# Edits to a minibinder against a Pseudonocardiaceae 3D domain-containing protein

An aspartate on a strand of the target faces both kinds of charge, pairing with arginines of the starting binder while lying close to one of its aspartates. It belongs to an acidic, loop-rich site on a 3D domain-containing protein from Pseudonocardiaceae, and the sequence here may be a single domain of that protein. All structures and binding effects below are computed, not measured.

Target sequence: MPNAVGTITFYAAEDNDPPGSREIAFPEVLHGRAGGTGTFADPLTFAAADGVFAPGTRIYVPDVKRYFILEDTCATCSGSHIDLWVGPATDSAVLDCEDALTHDDARPYEVAPPPTLPVTPGDLYRSGTCFKP

Starting binder: ESLRALLLRMMPGKEERVEALMDKAEAKAKKDPELRAEMERYKGIFLAIADSDLSPERKRFKFFKGTRDLRRMLRRFERR

Folding the sequences together gives this model.
Amino acid sequence: MPNAVGTITFYAAEDNDPPGSREIAFPEVLHGRAGGTGTFADPLTFAAADGVFAPGTRIYVPDVKRYFILEDTCATCSGSHIDLWVGPATDSAVLDCEDALTHDDARPYEVAPPPTLPVTPGDLYRSGTCFKP
Amino acid sequence: ESLRALLLRMMPGKEERVEALMDKAEAKAKKDPELRAEMERYKGIFLAIADSDLSPERKRFKFFKGTRDLRRMLRRFERR
Repeated sequence: MPNAVGTITFYAAEDNDPPGSREIAFPEVLHGRAGGTGTFADPLTFAAADGVFAPGTRIYVPDVKRYFILEDTCATCSGSHIDLWVGPATDSAVLDCEDALTHDDARPYEVAPPPTLPVTPGDLYRSGTCFKP
Repeated sequence: ESLRALLLRMMPGKEERVEALMDKAEAKAKKDPELRAEMERYKGIFLAIADSDLSPERKRFKFFKGTRDLRRMLRRFERR
């Protein structure tokens, strides 16, 4: 059951510097670099403001039916704002997918979720296809 | 200190990418006061990182992530 509400944004390897980079702020947590499949056991990377979540915090995001784990930083985030890893794609269509997934208002998510929630595994964007809720 | 000068100072070795980003940003900001305001907000965030007690390596990493956010913000202004 969701227990947090915040701005949800998305990022891909294309957004990083250099483009294509998967480098993350807390590589010791799980993946070493941005990744995951979105399952409870292999959650996708997410980023947030320093100090808001302990590295290794797991969340579930109903909007995208996936688990995420805190292993990166978001320099411009504050409070409950979470930034969710979309995948390693570097084509311009990945950026359109990020924009399409992003709501203008705060969205619900669950911190420390149970392992039983429904999952659509895999990257949110892959091979020209953006996840549709 | 301008946002361009701050980014150049804090991101040695990335000058070409910083100059390209700032050229694009300033060109768009000439005709968009809302973008100018958002760029000032981002500058405040970058200044806070630069003035923090973080290690130089940690500051540089957060500047890399911040320029990612800046590129995303510019893209969103392009779409409207």

The 80-residue minibinder meets the site mainly through helix 4. Elsewhere, its K14 and R17 reach target D17, and its Y42 and I45 rest against target T76. Each variant makes one edit to the incumbent, the best binder design up to that point.

## Helix 4 and the acidic surface

The K65R variant, set against the starting design, is predicted to be a stronger binder. On helix 4, the lysine forms a salt bridge with target D72 and a hydrogen bond to the backbone of target E23. Arginine keeps both, and binder K14 gains packing against target D17. The nearly unchanged contacts do not clearly explain the gain, though arginine's broad guanidinium group may span these partners more easily. K65R is carried forward.

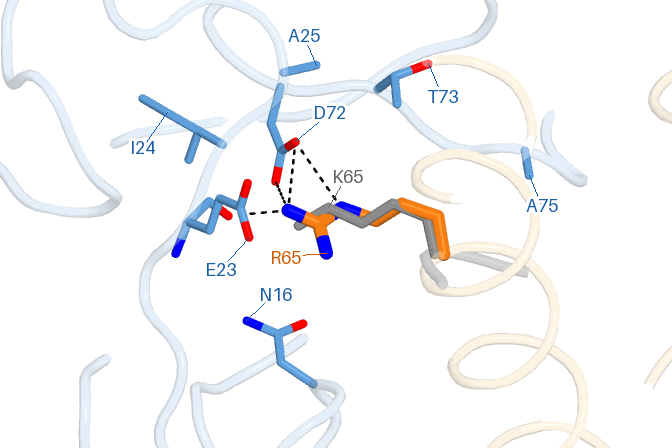
K65R beside target E23, D72 and T73, with the old side chain in gray, the new one in orange and target residues in blue. These views use one predicted model apiece and draw its polar contacts as dashes; the text follows the consensus of the predictions, so the two can differ.

R68E counts as a large loss for predicted binding. Binder R68, midway along helix 4, lies against target Y11 and D15 and pairs with the strand aspartate, D83. With glutamate, the binder cannot be placed reliably, so its new contacts are unknown. Repulsion from the target's aspartates is a plausible cause.

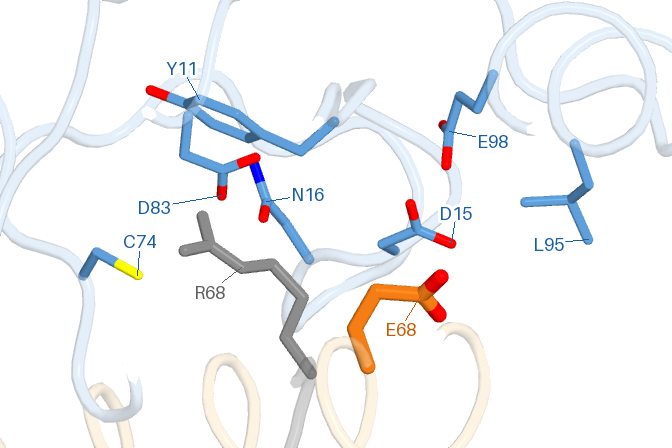
R68E with target Y11, D15, N16 and D83.

The R75M variant is modelled to engage the target far less strongly than the incumbent does. Farther along the helix, binder R75 forms salt bridges with target D15, E98 and D99 and leans on target L95. The methionine variant yields no dependable bound arrangement. Methionine is long but uncharged, and presumably cannot satisfy this cluster of carboxylates.

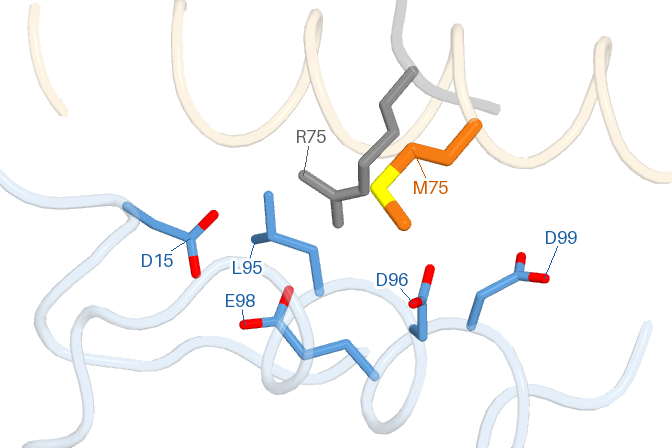
R75M with target D15, L95, E98 and D99.

## Around target D17 and E23

M11K registers as a predicted regression from the incumbent. The methionine, in a binder loop, only grazes target D17, whereas lysine forms a salt bridge with it. However, binder K14 loses its packing against D17, and binder R76 loses its packing against target T102. Since binder K14 and R17 already serve this aspartate, another positive charge may simply crowd them.

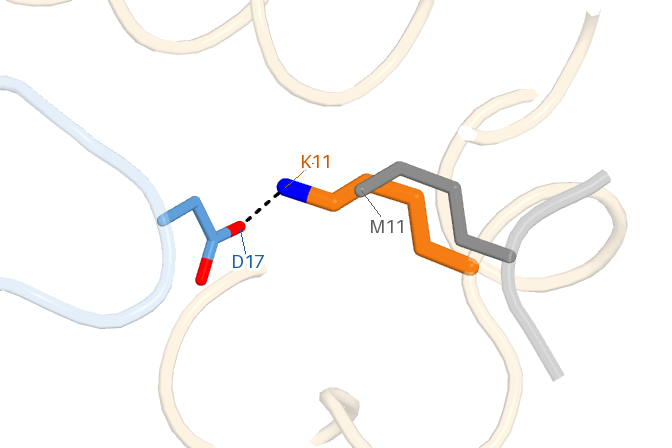
M11K beside target D17.

In computed binding, R65D falls far short of the incumbent. The arginine's salt bridge to target D72 and hydrogen bond to the target E23 backbone disappear, leaving a negative charge near D72. Binder F61 also loses contact with target T73. The aspartate does hydrogen-bond to T73, and binder R68 picks up target D72, but these gains apparently cannot offset the charge reversal.

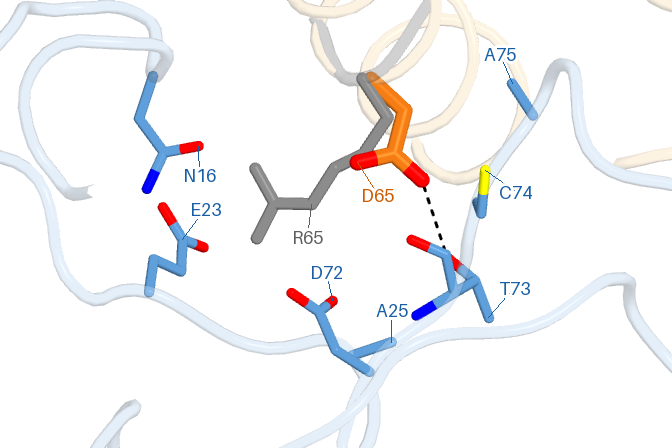
R65D with target E23, D72 and T73.

F64K is predicted to make the design bind the target better. The phenylalanine on helix 4 makes only glancing contact with target D17, while lysine reaches target E23 and forms a salt bridge. The likely benefit is that an underused hydrophobic group gives way to a charge partner for a carboxylate the binder had left unpaired. F64K joins K65R in the incumbent.

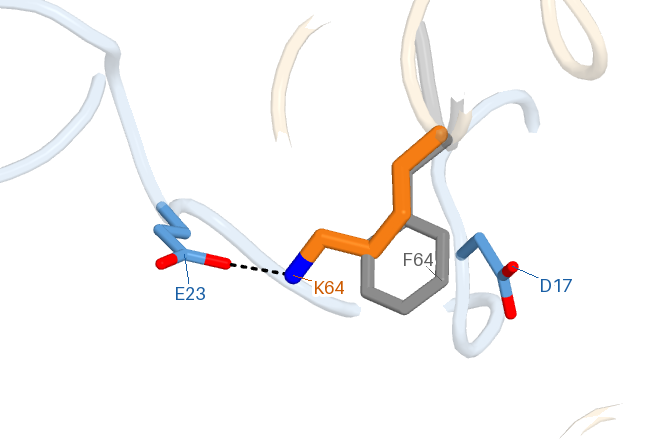
F64K with target D17 and E23.

## The two ends of the helix 4 contact face

Compared with this new incumbent, R75E is a weaker binder in the prediction. The arginine's salt bridges to target D15, E98 and D99 and its contact with target L95 are gone, and the glutamate sits near the like charge of target E14. Binder R71 and R72 form new salt bridges with target E14 and D15, respectively, which may cushion the loss.

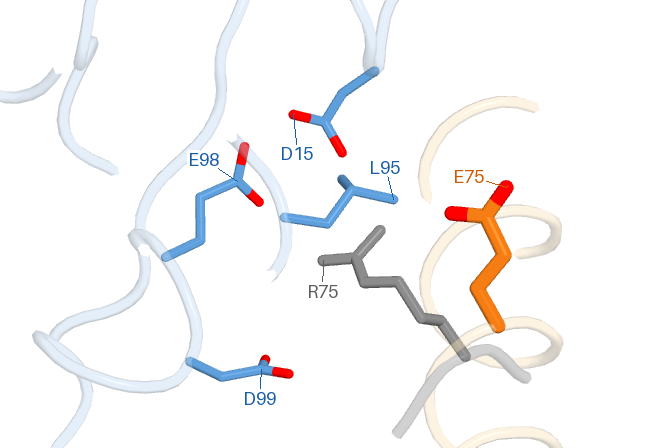
R75E with target D15, L95, E98 and D99.

F61W is a heavy loss for modelled binding. Toward the other end of helix 4, binder F61 nestles against target E23, I24, A25 and T73. Tryptophan stays on the stretch from E23 to A25 but no longer meets T73. That modest change hardly accounts for so large a drop, although the bulkier ring may fit the patch poorly.

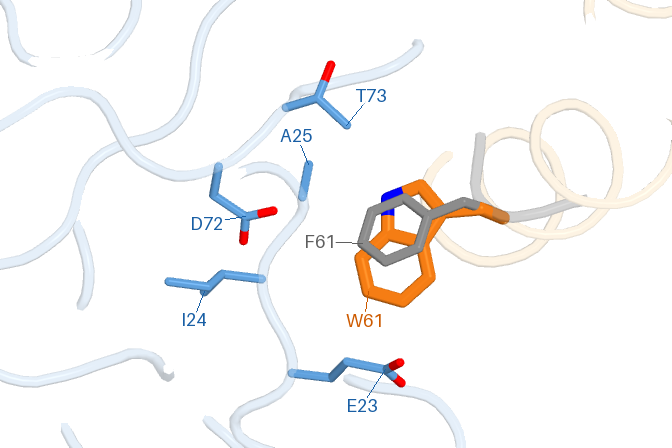
F61W with target E23, I24, A25 and T73.

The F61S variant is expected to engage the target much less strongly than the incumbent does. Serine keeps no lasting contact with the target, giving up all of the phenylalanine's packing. Together with the tryptophan result, this suggests that the patch needs a nonpolar group of a particular size and shape.

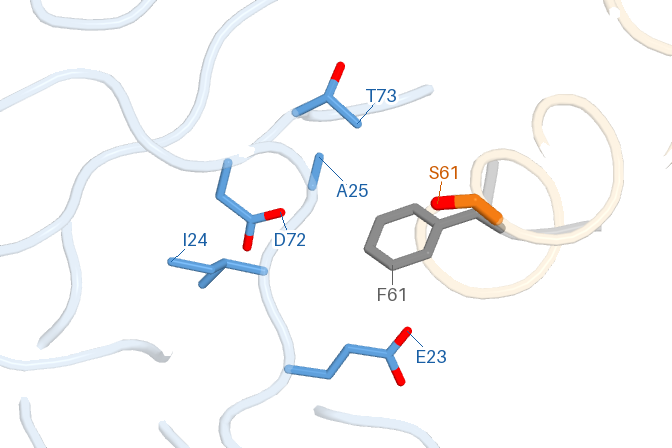
F61S beside target E23, I24, A25 and T73.

R58A registers essentially no predicted change from the incumbent. The arginine on helix 4 forms a salt bridge with target D50, and alanine has no persistent target contact. Binder K62 also pairs with D50, which may make R58 dispensable. The edit is not carried forward.

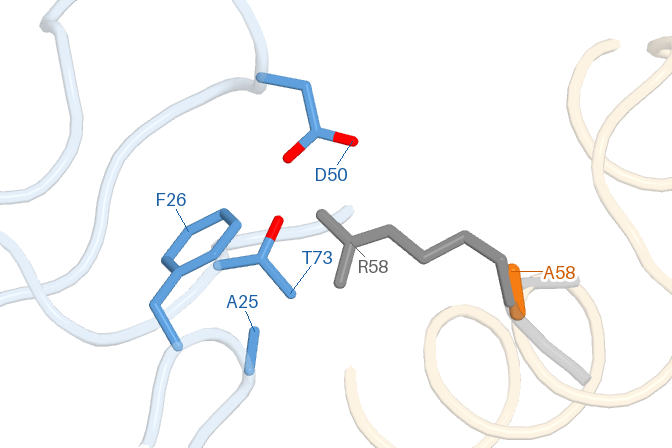
R58A with target A25, F26 and D50.

## Target D83 and the surrounding strands and loops

In predicted binding, D69E outperforms the incumbent. The aspartate, in the middle of helix 4, touches target T76 and hydrogen-bonds to its side chain and backbone. Glutamate preserves these interactions, adds a hydrogen bond to the backbone of target A75, and extends the packing to target C74 and A75. The like charge of target D83 remains close, so the gain probably comes from the extra methylene bringing the carboxylate snugly against the loop. The incumbent now carries K65R, F64K and D69E.

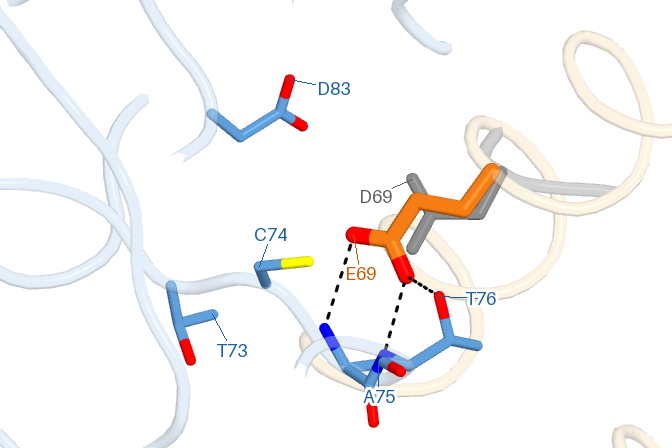
D69E with target C74, A75, T76 and D83.

R72Q is computed to make the design bind worse. Binder R72, about a helical turn beyond E69, rests on target T9, hydrogen-bonds to the backbone of target F10 and pairs with target D83. Glutamine keeps the backbone bond and touches target D15, but gives up T9 and D83. Binder R76 also loses its hold on target D99 and T102. The hydrogen bond alone appears insufficient to replace arginine.

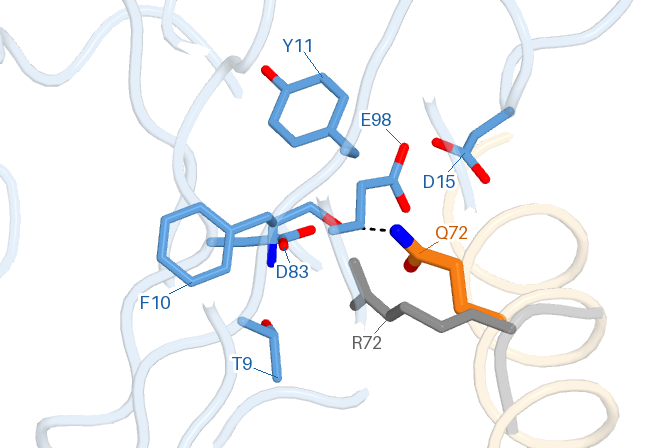
R72Q with target T9, F10, D15 and D83.

The R65H variant, set against the incumbent, is a weaker predicted binder. Histidine retains the arginine's contact with target T73, but offers target D72 a hydrogen bond in place of a salt bridge and loses the bond to the target E23 backbone. Binder R68 also parts from target D83. A shorter, mostly neutral side chain seems unable to link E23 and D72.

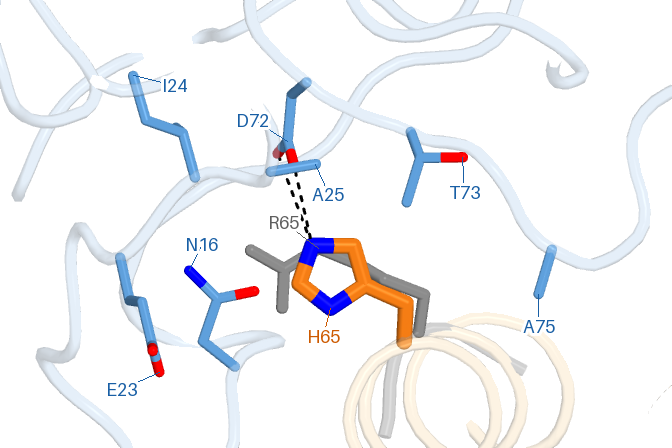
R65H with target E23, D72 and T73.

R75M, now made on an incumbent that includes F64K and D69E, is a loss for predicted binding, though a smaller one than before. This time the contacts can be read: methionine keeps the arginine's packing against target L95 but forfeits the salt bridges to target D15, E98 and D99. Binder R72 gains contact with D15. With the packing preserved, the missing charge is the likeliest explanation, consistent with R75E.

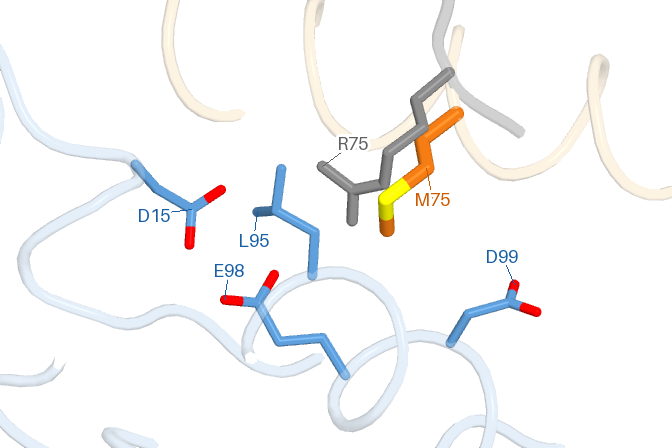
R75M beside target D15, L95, E98 and D99.

The F61K variant is modelled to hold the target less strongly than the incumbent does. Lysine merely brushes target E23 and I24, where phenylalanine sits against those residues as well as A25 and T73. Binder R65 gains packing against target D72, but the lysine itself finds no salt bridge. Even on this acidic target, position 61 appears to depend more on fit than on charge.

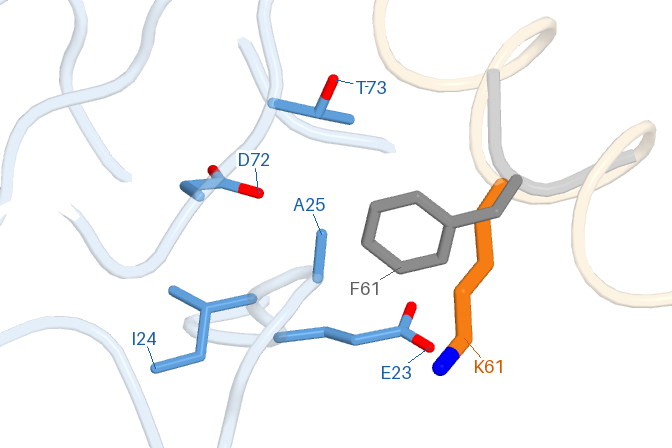
F61K with target E23, I24, A25 and T73.

R72H marks a computed step back from the incumbent. Histidine only skims target T9, F10, E98 and D99, without the arginine's bond to the F10 backbone or salt bridge to target D83. Binder R68 loses its hydrogen bond to the target T73 backbone, and binder R76 loses its salt bridge to D99. The ring probably lacks the reach and charge to seat this part of the helix.

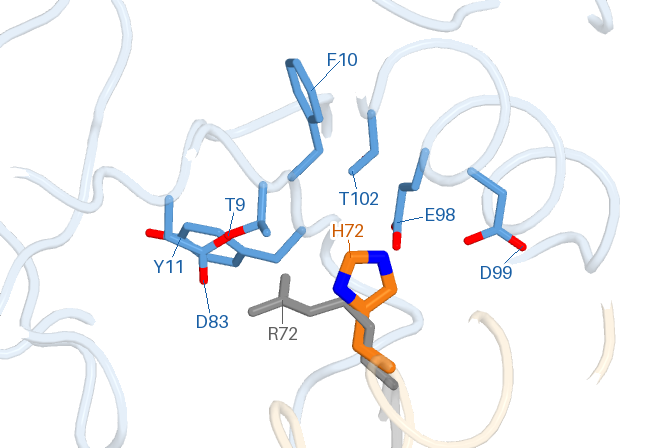
R72H with target T9, F10, D83, E98 and D99.

The predicted binding of E69R trails that of the incumbent. Arginine turns the like-charge approach to target D83 into a salt bridge and lies against target T9, C74 and D83, but abandons the glutamate's hydrogen bonds to target A75 and T76. Binder R72 shifts onto target D15 and E98, losing its bonds to target F10 and D83, and binder R75 loses its salt bridge to D15. The new arginine seems to displace a well-placed neighbor while releasing the loop.

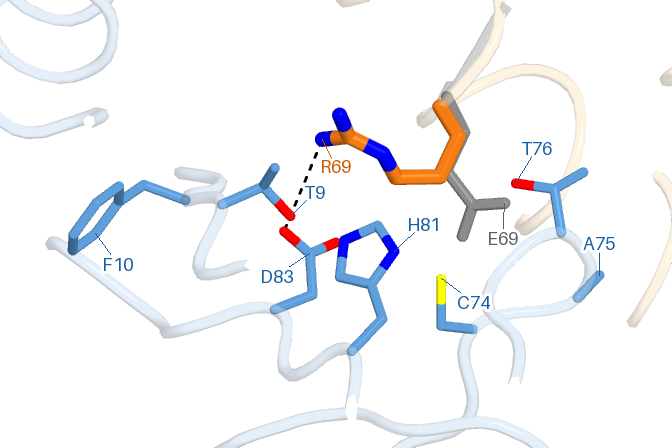
E69R with target T9, C74, A75, T76 and D83.

R72L is predicted to make the design bind far worse. Leucine touches target D15 but replaces none of the arginine's contacts with target T9, F10 and D83. Binder R68 loses its bond to the target T73 backbone, and binder R76 loses target D99 and T102. Unlike glutamine and histidine, leucine has no side-chain hydrogen-bonding group, which may explain its larger penalty in this polar setting.

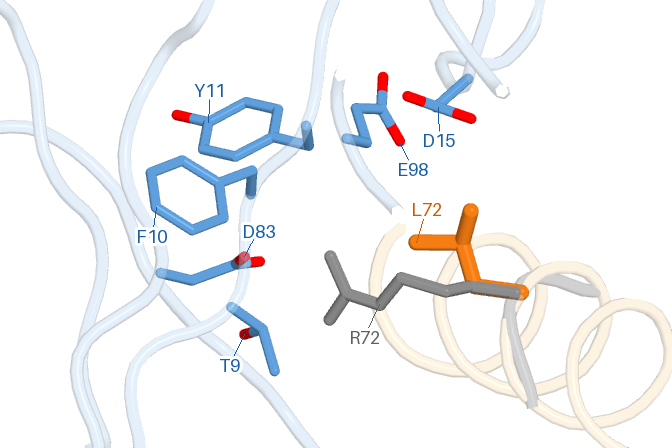
R72L with target T9, F10, D15 and D83.

## The whole interface

The best design overall carries F64K, K65R and D69E. It is predicted to bind far better than the starting design, and its interface is modelled with confidence.

Final binder: ESLRALLLRMMPGKEERVEALMDKAEAKAKKDPELRAEMERYKGIFLAIADSDLSPERKRFKFKRGTRELRRMLRRFERR

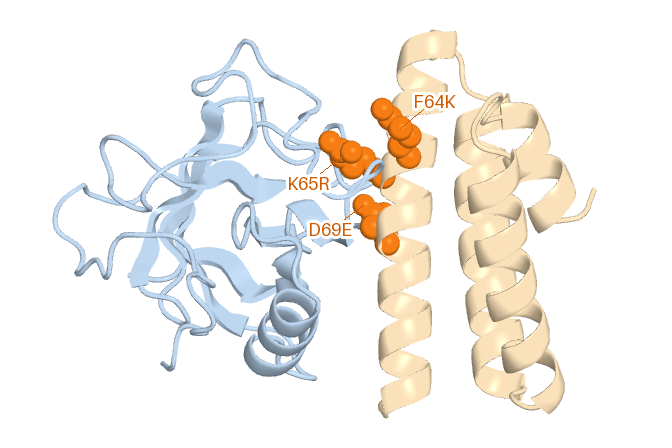
The final complex, with the target in pale blue, the binder in pale orange and the side chains from F64K, K65R and D69E as orange spheres.

The predictions favor a helix that presents long, positive side chains to specific target carboxylates. Arginine is the preferred residue among those tried at binder positions 65 (facing target D72 and the E23 backbone), 68 (target D72 and D83), 72 (target D83 and the F10 backbone) and 75 (target D15, E98 and D99). Lysine at binder position 64 adds a partner for target E23. Other binder positions call for different chemistry: phenylalanine at 61 to fit against target E23 to A25 and T73, and glutamate at 69 to hydrogen-bond to target A75 and T76.

The predictions disfavor the neutral or acidic replacements tried for those arginines, and a larger, smaller or positive side chain at binder position 61. They also disfavor adding positive charge where a target carboxylate already has partners, as at binder positions 11 and 69, while the duplicate salt bridge from binder position 58 can go at little predicted cost.